# Shaping a nanobody against a bacterial RNA polymerase sigma factor

This site on a bacterial RNA polymerase sigma factor poses a mixed chemical problem. Its helices and loops present methionine, phenylalanine and leucine alongside acidic side chains, a tyrosine and a lysine. A binder has to cover the greasy surface while leaving the polar groups either partnered or in water.

Target sequence: MGLDVEALYRKYGDMVLGRCRTLLRNEADAQETCQEIFLRVHRYRGRFRHEASPSTYLFRVTTTTCLNKIRSRKRRREDLQDEPMPVPVEDSVLANHEIRDLVSRVLAEADEKTQACVIYHYVDGMTHQEVGDLMGLSAAAIRKRIGTFRRKLAKDPPAWLDRPDL

Starting nanobody (VHH) sequence: QVQLVEYGGGSVQAGGYLRLSCVASGSIDAFRSVGWYRQAPGKERELVASIAFGGSTKYADSVKGRFTISRDNAKNTVYLQMNSLKPEDTAVYYCAARGFGGSGETYWGQGTQVTVSS

Computed backbone of the complex, before any changes:
Amino acid sequence: MGLDVEALYRKYGDMVLGRCRTLLRNEADAQETCQEIFLRVHRYRGRFRHEASPSTYLFRVTTTTCLNKIRSRKRRREDLQDEPMPVPVEDSVLANHEIRDLVSRVLAEADEKTQACVIYHYVDGMTHQEVGDLMGLSAAAIRKRIGTFRRKLAKDPPAWLDRPDL
Amino acid sequence: QVQLVEYGGGSVQAGGYLRLSCVASGSIDAFRSVGWYRQAPGKERELVASIAFGGSTKYADSVKGRFTISRDNAKNTVYLQMNSLKPEDTAVYYCAARGFGGSGETYWGQGTQVTVSS
Repeated sequence: MGLDVEALYRKYGDMVLGRCRTLLRNEADAQETCQEIFLRVHRYRGRFRHEASPSTYLFRVTTTTCLNKIRSRKRRREDLQDEPMPVPVEDSVLANHEIRDLVSRVLAEADEKTQACVIYHYVDGMTHQEVGDLMGLSAAAIRKRIGTFRRKLAKDPPAWLDRPDL
Repeated sequence: QVQLVEYGGGSVQAGGYLRLSCVASGSIDAFRSVGWYRQAPGKERELVASIAFGGSTKYADSVKGRFTISRDNAKNTVYLQMNSLKPEDTAVYYCAARGFGGSGETYWGQGTQVTVSS
């Protein structure tokens, strides 16, 4: 079947936008980035057509795109002003300021695969098994990557690291 | 926004079985989790079973081994197969879908009554 990006936007747009809001913490940036993601899907529709799970693919692409945008803005010393969030993030185990701290640390300390693991686990509330299912890795591999990240934080541990529900 | 409609509730004798279906108006594979909750009279609503985005399932201890959750993404339908039913399984069963991130929303169906007679 040929790719119908408008249909994909109707099906998955809310998920993509929600993730952009969570990671970018700025409504204008979230809207722009969501549009960019679906434009990329249209542009590279041959590659996307080979994906067995459109929802999983979009979820992963959104995560990496948002992280890259944050990295680029920090490199340029842009003002990173959070906007108030109108609705609490029910599935996140971290408060909004803790998400910002986590993202900053993971960008500084981890490779891209580990960045995704950490975001899925701490921001999205996924278990190691769920992250493994998403990424095509064993739960043990996920645990190892998250453990390595946590050890790097030991030099200057954030307050949220020692919470028992994490 | 998604609408959820439950089917398959009814009355059955203890030891019997029922299969609940939840049909969604939109994609159920775009939610953080989809699943079933139940609420007996005078009690709080409790999780029965759920399927996470990555496919992992979760069950309440009281139903493990007796209930099975599954989904059909092509039909936007979530199922709950309930075997070896007990009178304490009597409740209104609700389909629920929980969003990711900033949406934070949980969408609920209208509920379907399940009654298990001794």

Nothing here is measured: all structures and outcomes are computed predictions. Numbering runs sequentially along each chain and follows no antibody scheme.

In the starting model, the binder's F53 (CDR2) and F100 (CDR3) share a hydrophobic patch formed by target M15, F59 and M126. The binder's CDR1 lies along target K11 and Y12, while binder R32 and R98 form salt bridges with target E130 and D91, respectively. Each design is made from, and compared with, the best so far, called the incumbent.

## Design 1: G54V

For binding to the target, G54V is predicted to be very harmful. In CDR2, the binder's G54 grazes target E130 and D133, and with valine there the binder has no reliable placement. The loop may need glycine's backbone freedom, or it may lack room for a side chain. The starting design remains the incumbent.

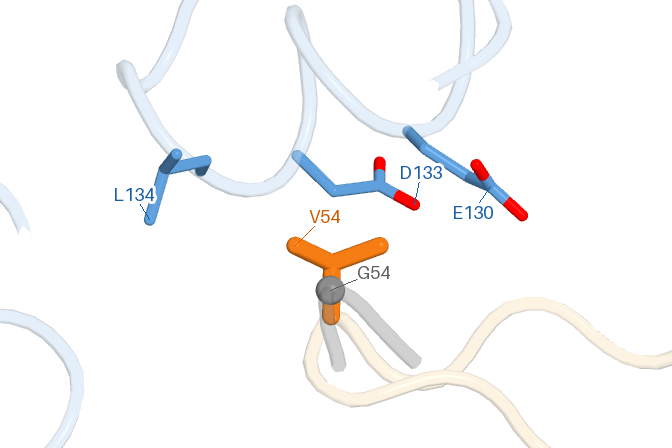
G54V laid onto the earlier design's pose, with the old side chain in gray, the new one in orange and target E130, D133 and L134 in blue. Dashes in these pictures mark polar contacts in a single prediction; the description keeps to bonds found in a majority of the models.

## Design 2: G54Y and G99I

The paired substitutions G54Y and G99I in the binder are predicted to weaken binding. Both replace glycines at the edge of the interface, G99 lying in CDR3 near target D91, and the resulting pose is uncertain. Neither can be blamed alone. The loss is smaller than with valine at 54, so bulk seems an incomplete explanation. Both are dropped.

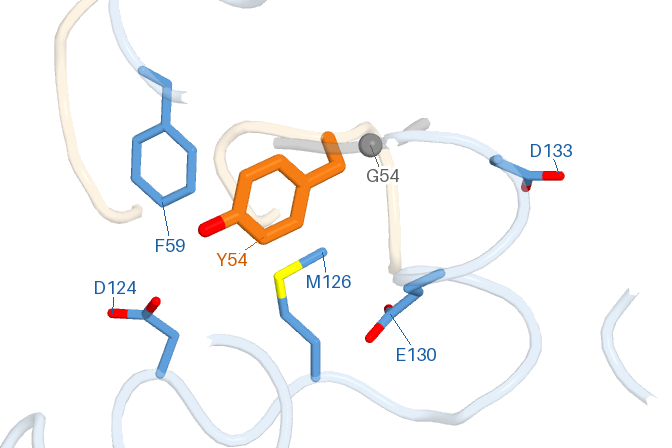
G54Y, with target F59, D124, M126, E130 and D133.

## Design 3: F53Q and F100Y

Once F53Q and F100Y are introduced, the nanobody is expected to become a far weaker binder. Its F53 normally rests against target M15, S55, T56, F59, M126 and L134, partly sharing that surface with binder F100. The variant has no dependable pose. An amide and a hydroxyl are probably costly to bury on this largely nonpolar patch, though their effects cannot be separated. Both phenylalanines stay.

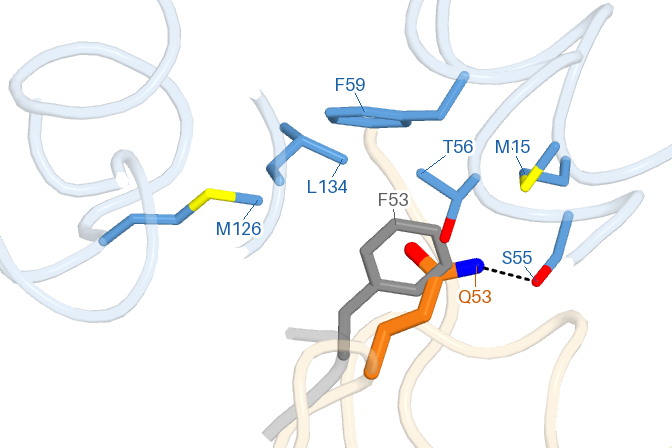
F53Q, with target M15, S55, T56, F59, M126 and L134.

## Design 4: G99T

For predicted binding, G99T is inconsequential. The binder's glycine only brushes target D91, and threonine finds no lasting partner. A small polar side chain appears tolerated here but adds nothing, so the incumbent stands.

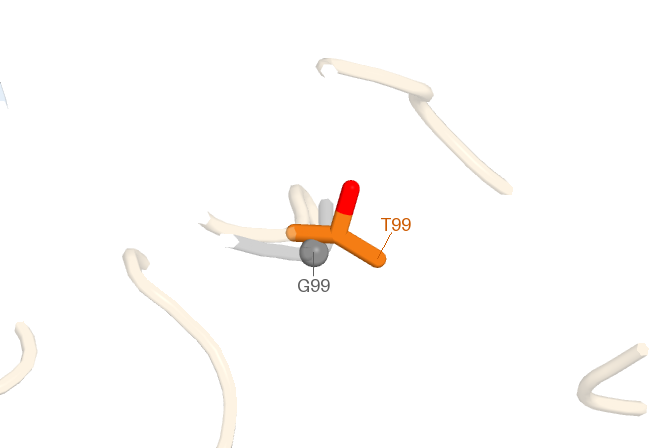
G99T, with no target residue close enough to be drawn.

## Design 5: G102N

The CDR3 substitution G102N leaves modelled binding about as it is. A faint contact with target V87 disappears, and the asparagine makes no consistent contact of its own. Its amide presumably stays hydrated, and the substitution is not kept.

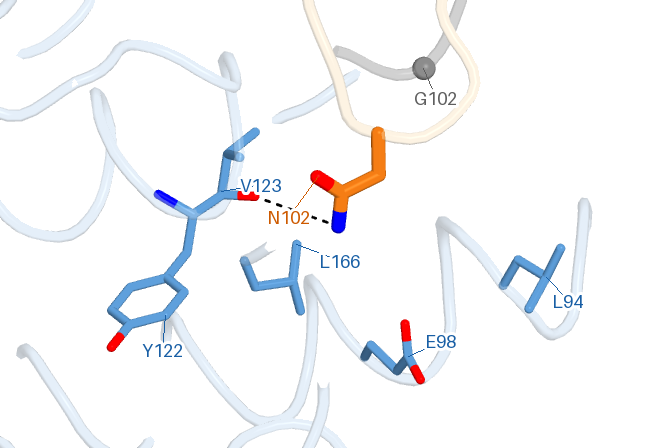
G102N, with the old binder laid onto the new pose, beside target L94, E98, Y122, V123 and L166.

## Design 6: F100G and G101A

With F100G and G101A introduced, the nanobody becomes a weaker binder in the prediction. The first removes the ring that meets target M15, F59 and M126, and the second adds a methyl where glycine skims target G18 and T22. No trustworthy pose emerges. Lost hydrophobic burial is a plausible cause, but the alanine may contribute. Neither is retained.

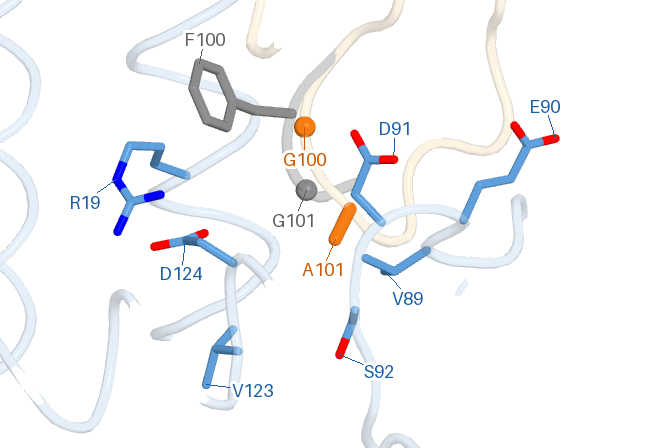
F100G and G101A laid onto the earlier design's pose, with target R19, V89, E90, D91, S92, V123 and D124.

## Design 7: G54D and G104Y

For binding to the target, G54D with G104Y is computed to be very harmful. The binder's G54 sits by target E130 and D133, and its G104, in CDR3, by target E90. The variant cannot be placed with confidence. Charge repulsion may hurt the aspartate, but designs with uncharged replacements at 54 also suffer, which suggests a need for glycine itself. The tyrosine's share is not isolated, and both are discarded.

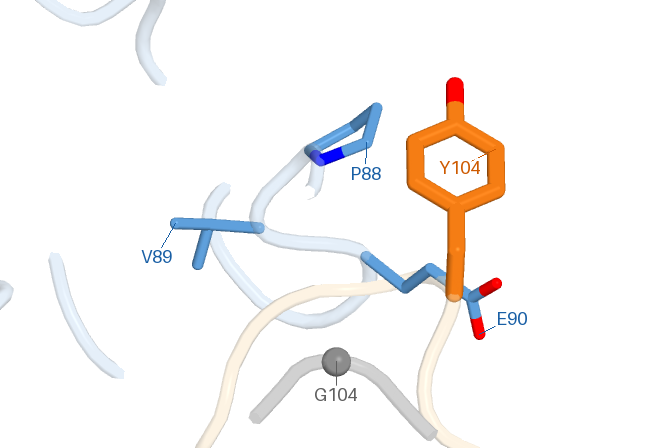
G104Y laid onto the earlier design's pose, with target P88, V89 and E90.

## Design 8: F100K

The single substitution F100K in the binder greatly weakens predicted binding. A flexible, charged side chain replaces the ring that lies against target M15, F59 and M126, and the pose becomes uncertain. Since nothing else changes, this is direct evidence that position 100 matters, probably because its nonpolar neighbours cannot repay the cost of stripping water from lysine. The phenylalanine stays.

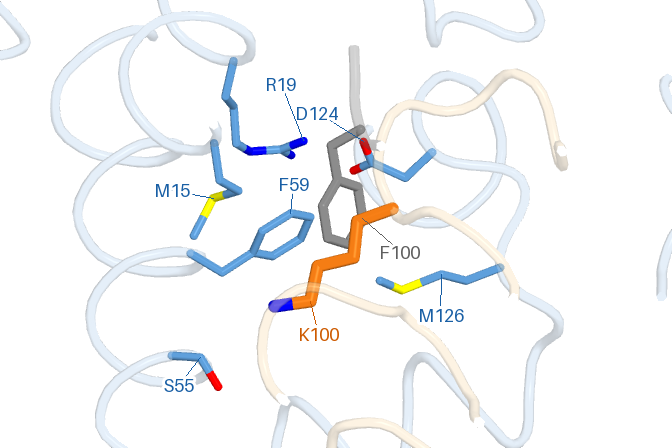
F100K, with target M15, R19, S55, F59, D124 and M126.

## Design 9: G104L

Once G104L is introduced, the nanobody is predicted to bind neither more tightly nor more weakly. Leucine, like glycine, makes only glancing contact with target E90. There seems to be room here, but little for a hydrophobic group to gain. The incumbent is unchanged.

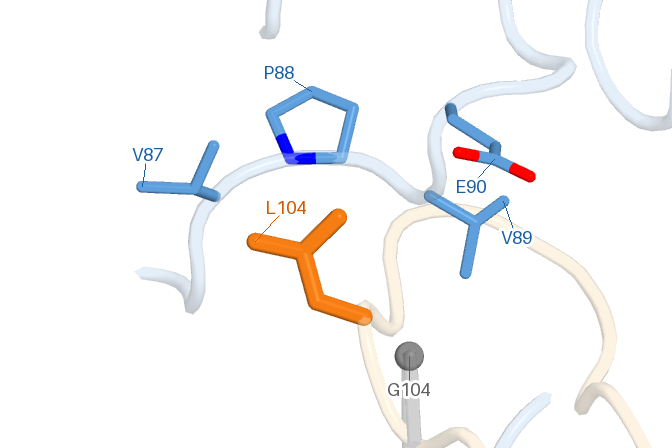
G104L, with target V87, P88, V89 and E90.

## Design 10: R98H

For modelled binding, R98H makes little difference. The CDR3 arginine's salt bridge to target D91 gives way to a marginal contact from the shorter, mostly neutral histidine. That bridge apparently contributes little, as is common for ion pairs exposed to water. With no gain, the binder keeps R98.

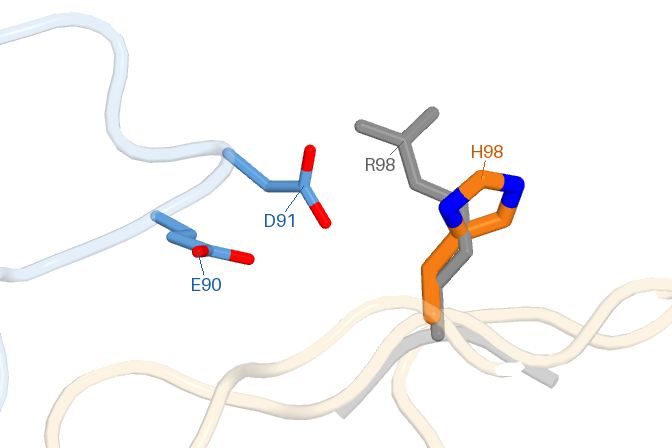
R98H, with target E90 and D91.

## Design 11: D29E

The CDR1 substitution D29E is predicted to weaken binding. Glutamate retains the hydrogen bond and packing with target Y12 and leans on target S55, but the backbone hydrogen bond to S55 is gone. Binder A30 also loses target Y12, and binder F100 loses target M15. The extra methylene probably nudges the loop out of position despite the conserved charge. Aspartate stays.

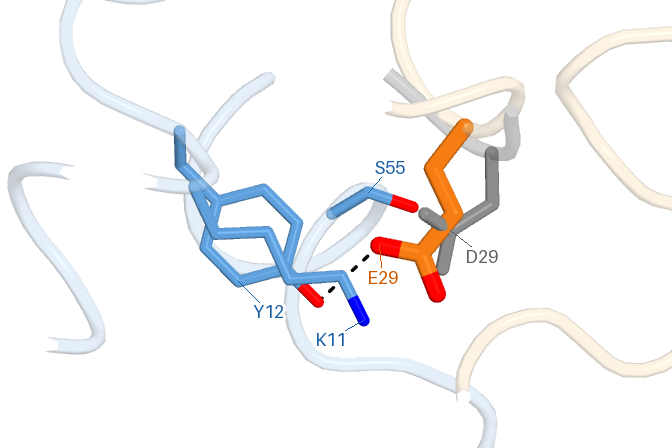
D29E, with target K11, Y12 and S55.

## Design 12: S27G and A30G

Once S27G and A30G are introduced, the nanobody is expected to be a weaker binder. Its position 27 no longer lies against target K11, and position 30 trades packing with target Y12 and M15 for a faint touch on M15. Lost contact and a floppier CDR1 could both contribute, and either substitution could be responsible. Both are dropped.

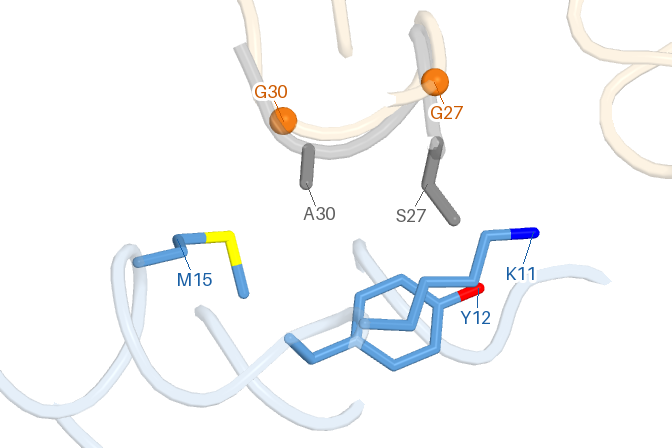
A30G and S27G, with target K11, Y12 and M15.

## Design 13: G99D and G102P

For binding to the target, G99D with G102P is predicted to be beneficial. The binder's D99 has no stable partner, whereas its position 102, formerly just reaching target V87, now sits against target V123.

The pose also shifts. Target K11 gains hydrogen bonds from binder S27, which reaches its backbone, and from the framework's N76 and the backbone of N73. In exchange, binder A30 leaves target Y12, binder F100 leaves target M15, and binder R32 loses its hydrogen bond to the backbone of target D124.

Proline may stiffen CDR3 in a useful shape, but neither substitution is tested alone. Both are carried forward in the new incumbent.

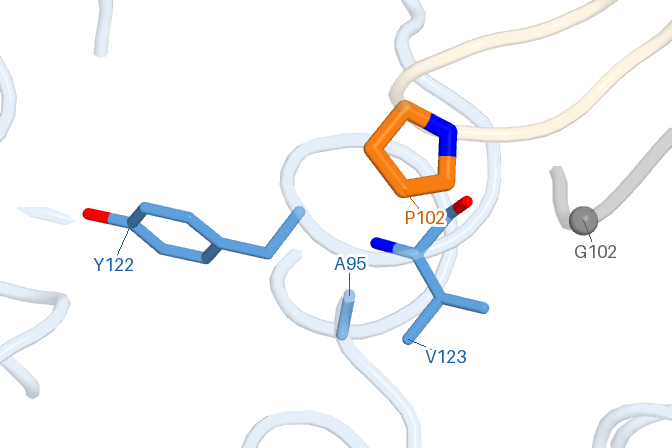
G102P, with the old binder laid onto the new pose, beside target A95, Y122 and V123.

## Design 14: A30V

The CDR1 substitution A30V strengthens predicted binding. The incumbent's alanine meets only target M15, whereas valine spans both M15 and Y12. Binder D29 also settles against target S55, although binder P102 loses its contact with target V123. Valine's branched side chain probably fills nonpolar space that alanine leaves open. This design becomes the incumbent.

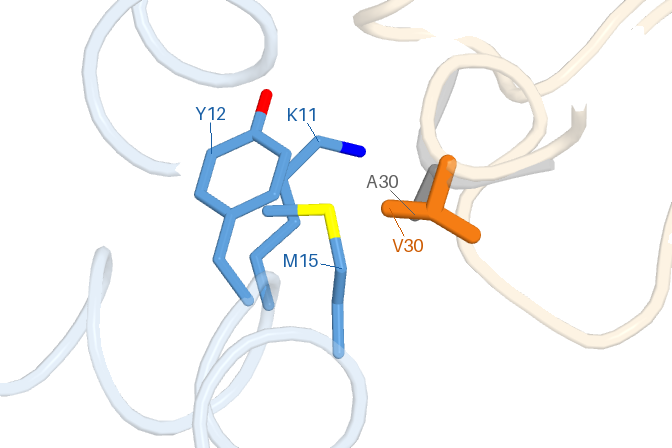
A30V, with target K11, Y12 and M15.

## Design 15: S33T and K58N

With S33T and K58N introduced, the nanobody is modelled as neither a tighter nor a weaker binder. Neither original residue engages the target consistently. In CDR1, T33 just reaches target E130, while N58 in CDR2 stays unengaged. Binder R32, F53 and P102 gain packing with target E130, M15 and V93, respectively, so the contacts do not explain the flat result. Neither substitution is kept.

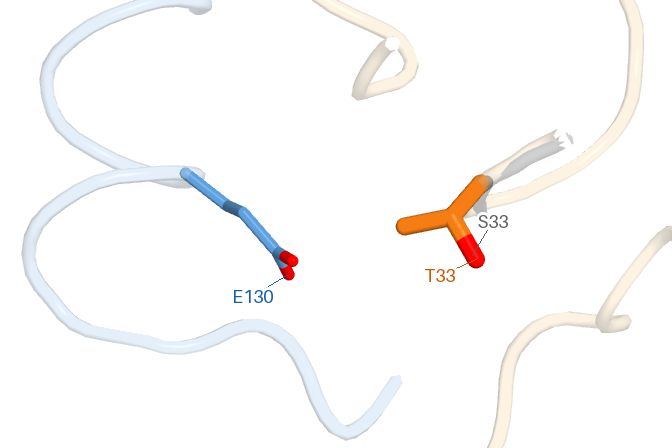
S33T, with target E130.

## The final design and what this target wants

The best design overall is design 14, which carries A30V, G99D and G102P. It is predicted to bind far better than the start, with moderate confidence in the modelled interface.

Final sequence: QVQLVEYGGGSVQAGGYLRLSCVASGSIDVFRSVGWYRQAPGKERELVASIAFGGSTKYADSVKGRFTISRDNAKNTVYLQMNSLKPEDTAVYYCAARDFGPSGETYWGQGTQVTVSS

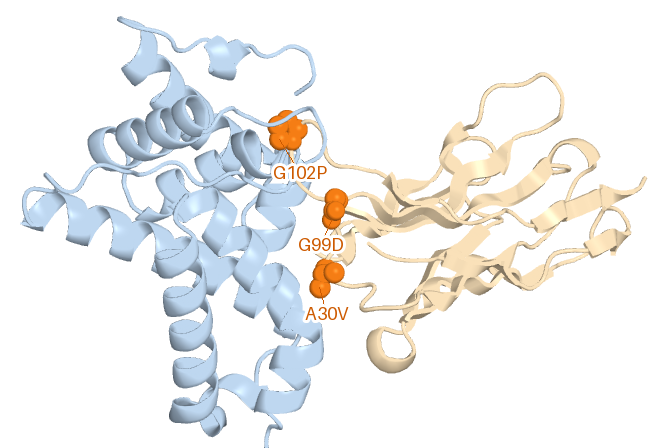
The whole final complex, with the target in pale blue, the binder in pale orange and the side chains that differ from the start as orange spheres.

The predictions favor a hydrophobic aromatic core, with binder F53 against target S55, T56, F59 and L134, and binder F100 against target F59, D124 and M126. In CDR1 they favor valine at 30 to cover target Y12 and M15, and the short aspartate at 29 to hydrogen-bond with target Y12 and S55.

Polar contacts surround this core, though their individual worth is untested. Binder S27, N73 and N76 hold target K11, binder R32 pairs with target E130 and the backbone of G125, and binder S56 hydrogen-bonds to target D133. The favored CDR3 carries D99 and P102 together, with the proline against target L166 and binder G101 bonded backbone to backbone with target D124.

The predictions argue against replacing binder G54, putting lysine at 100, making both aromatic anchors more polar, lengthening D29, or trimming 27 and 30 together to glycine. Peripheral substitutions at binder positions 33, 58 and 98, and leucine at 104, offer no predicted gain.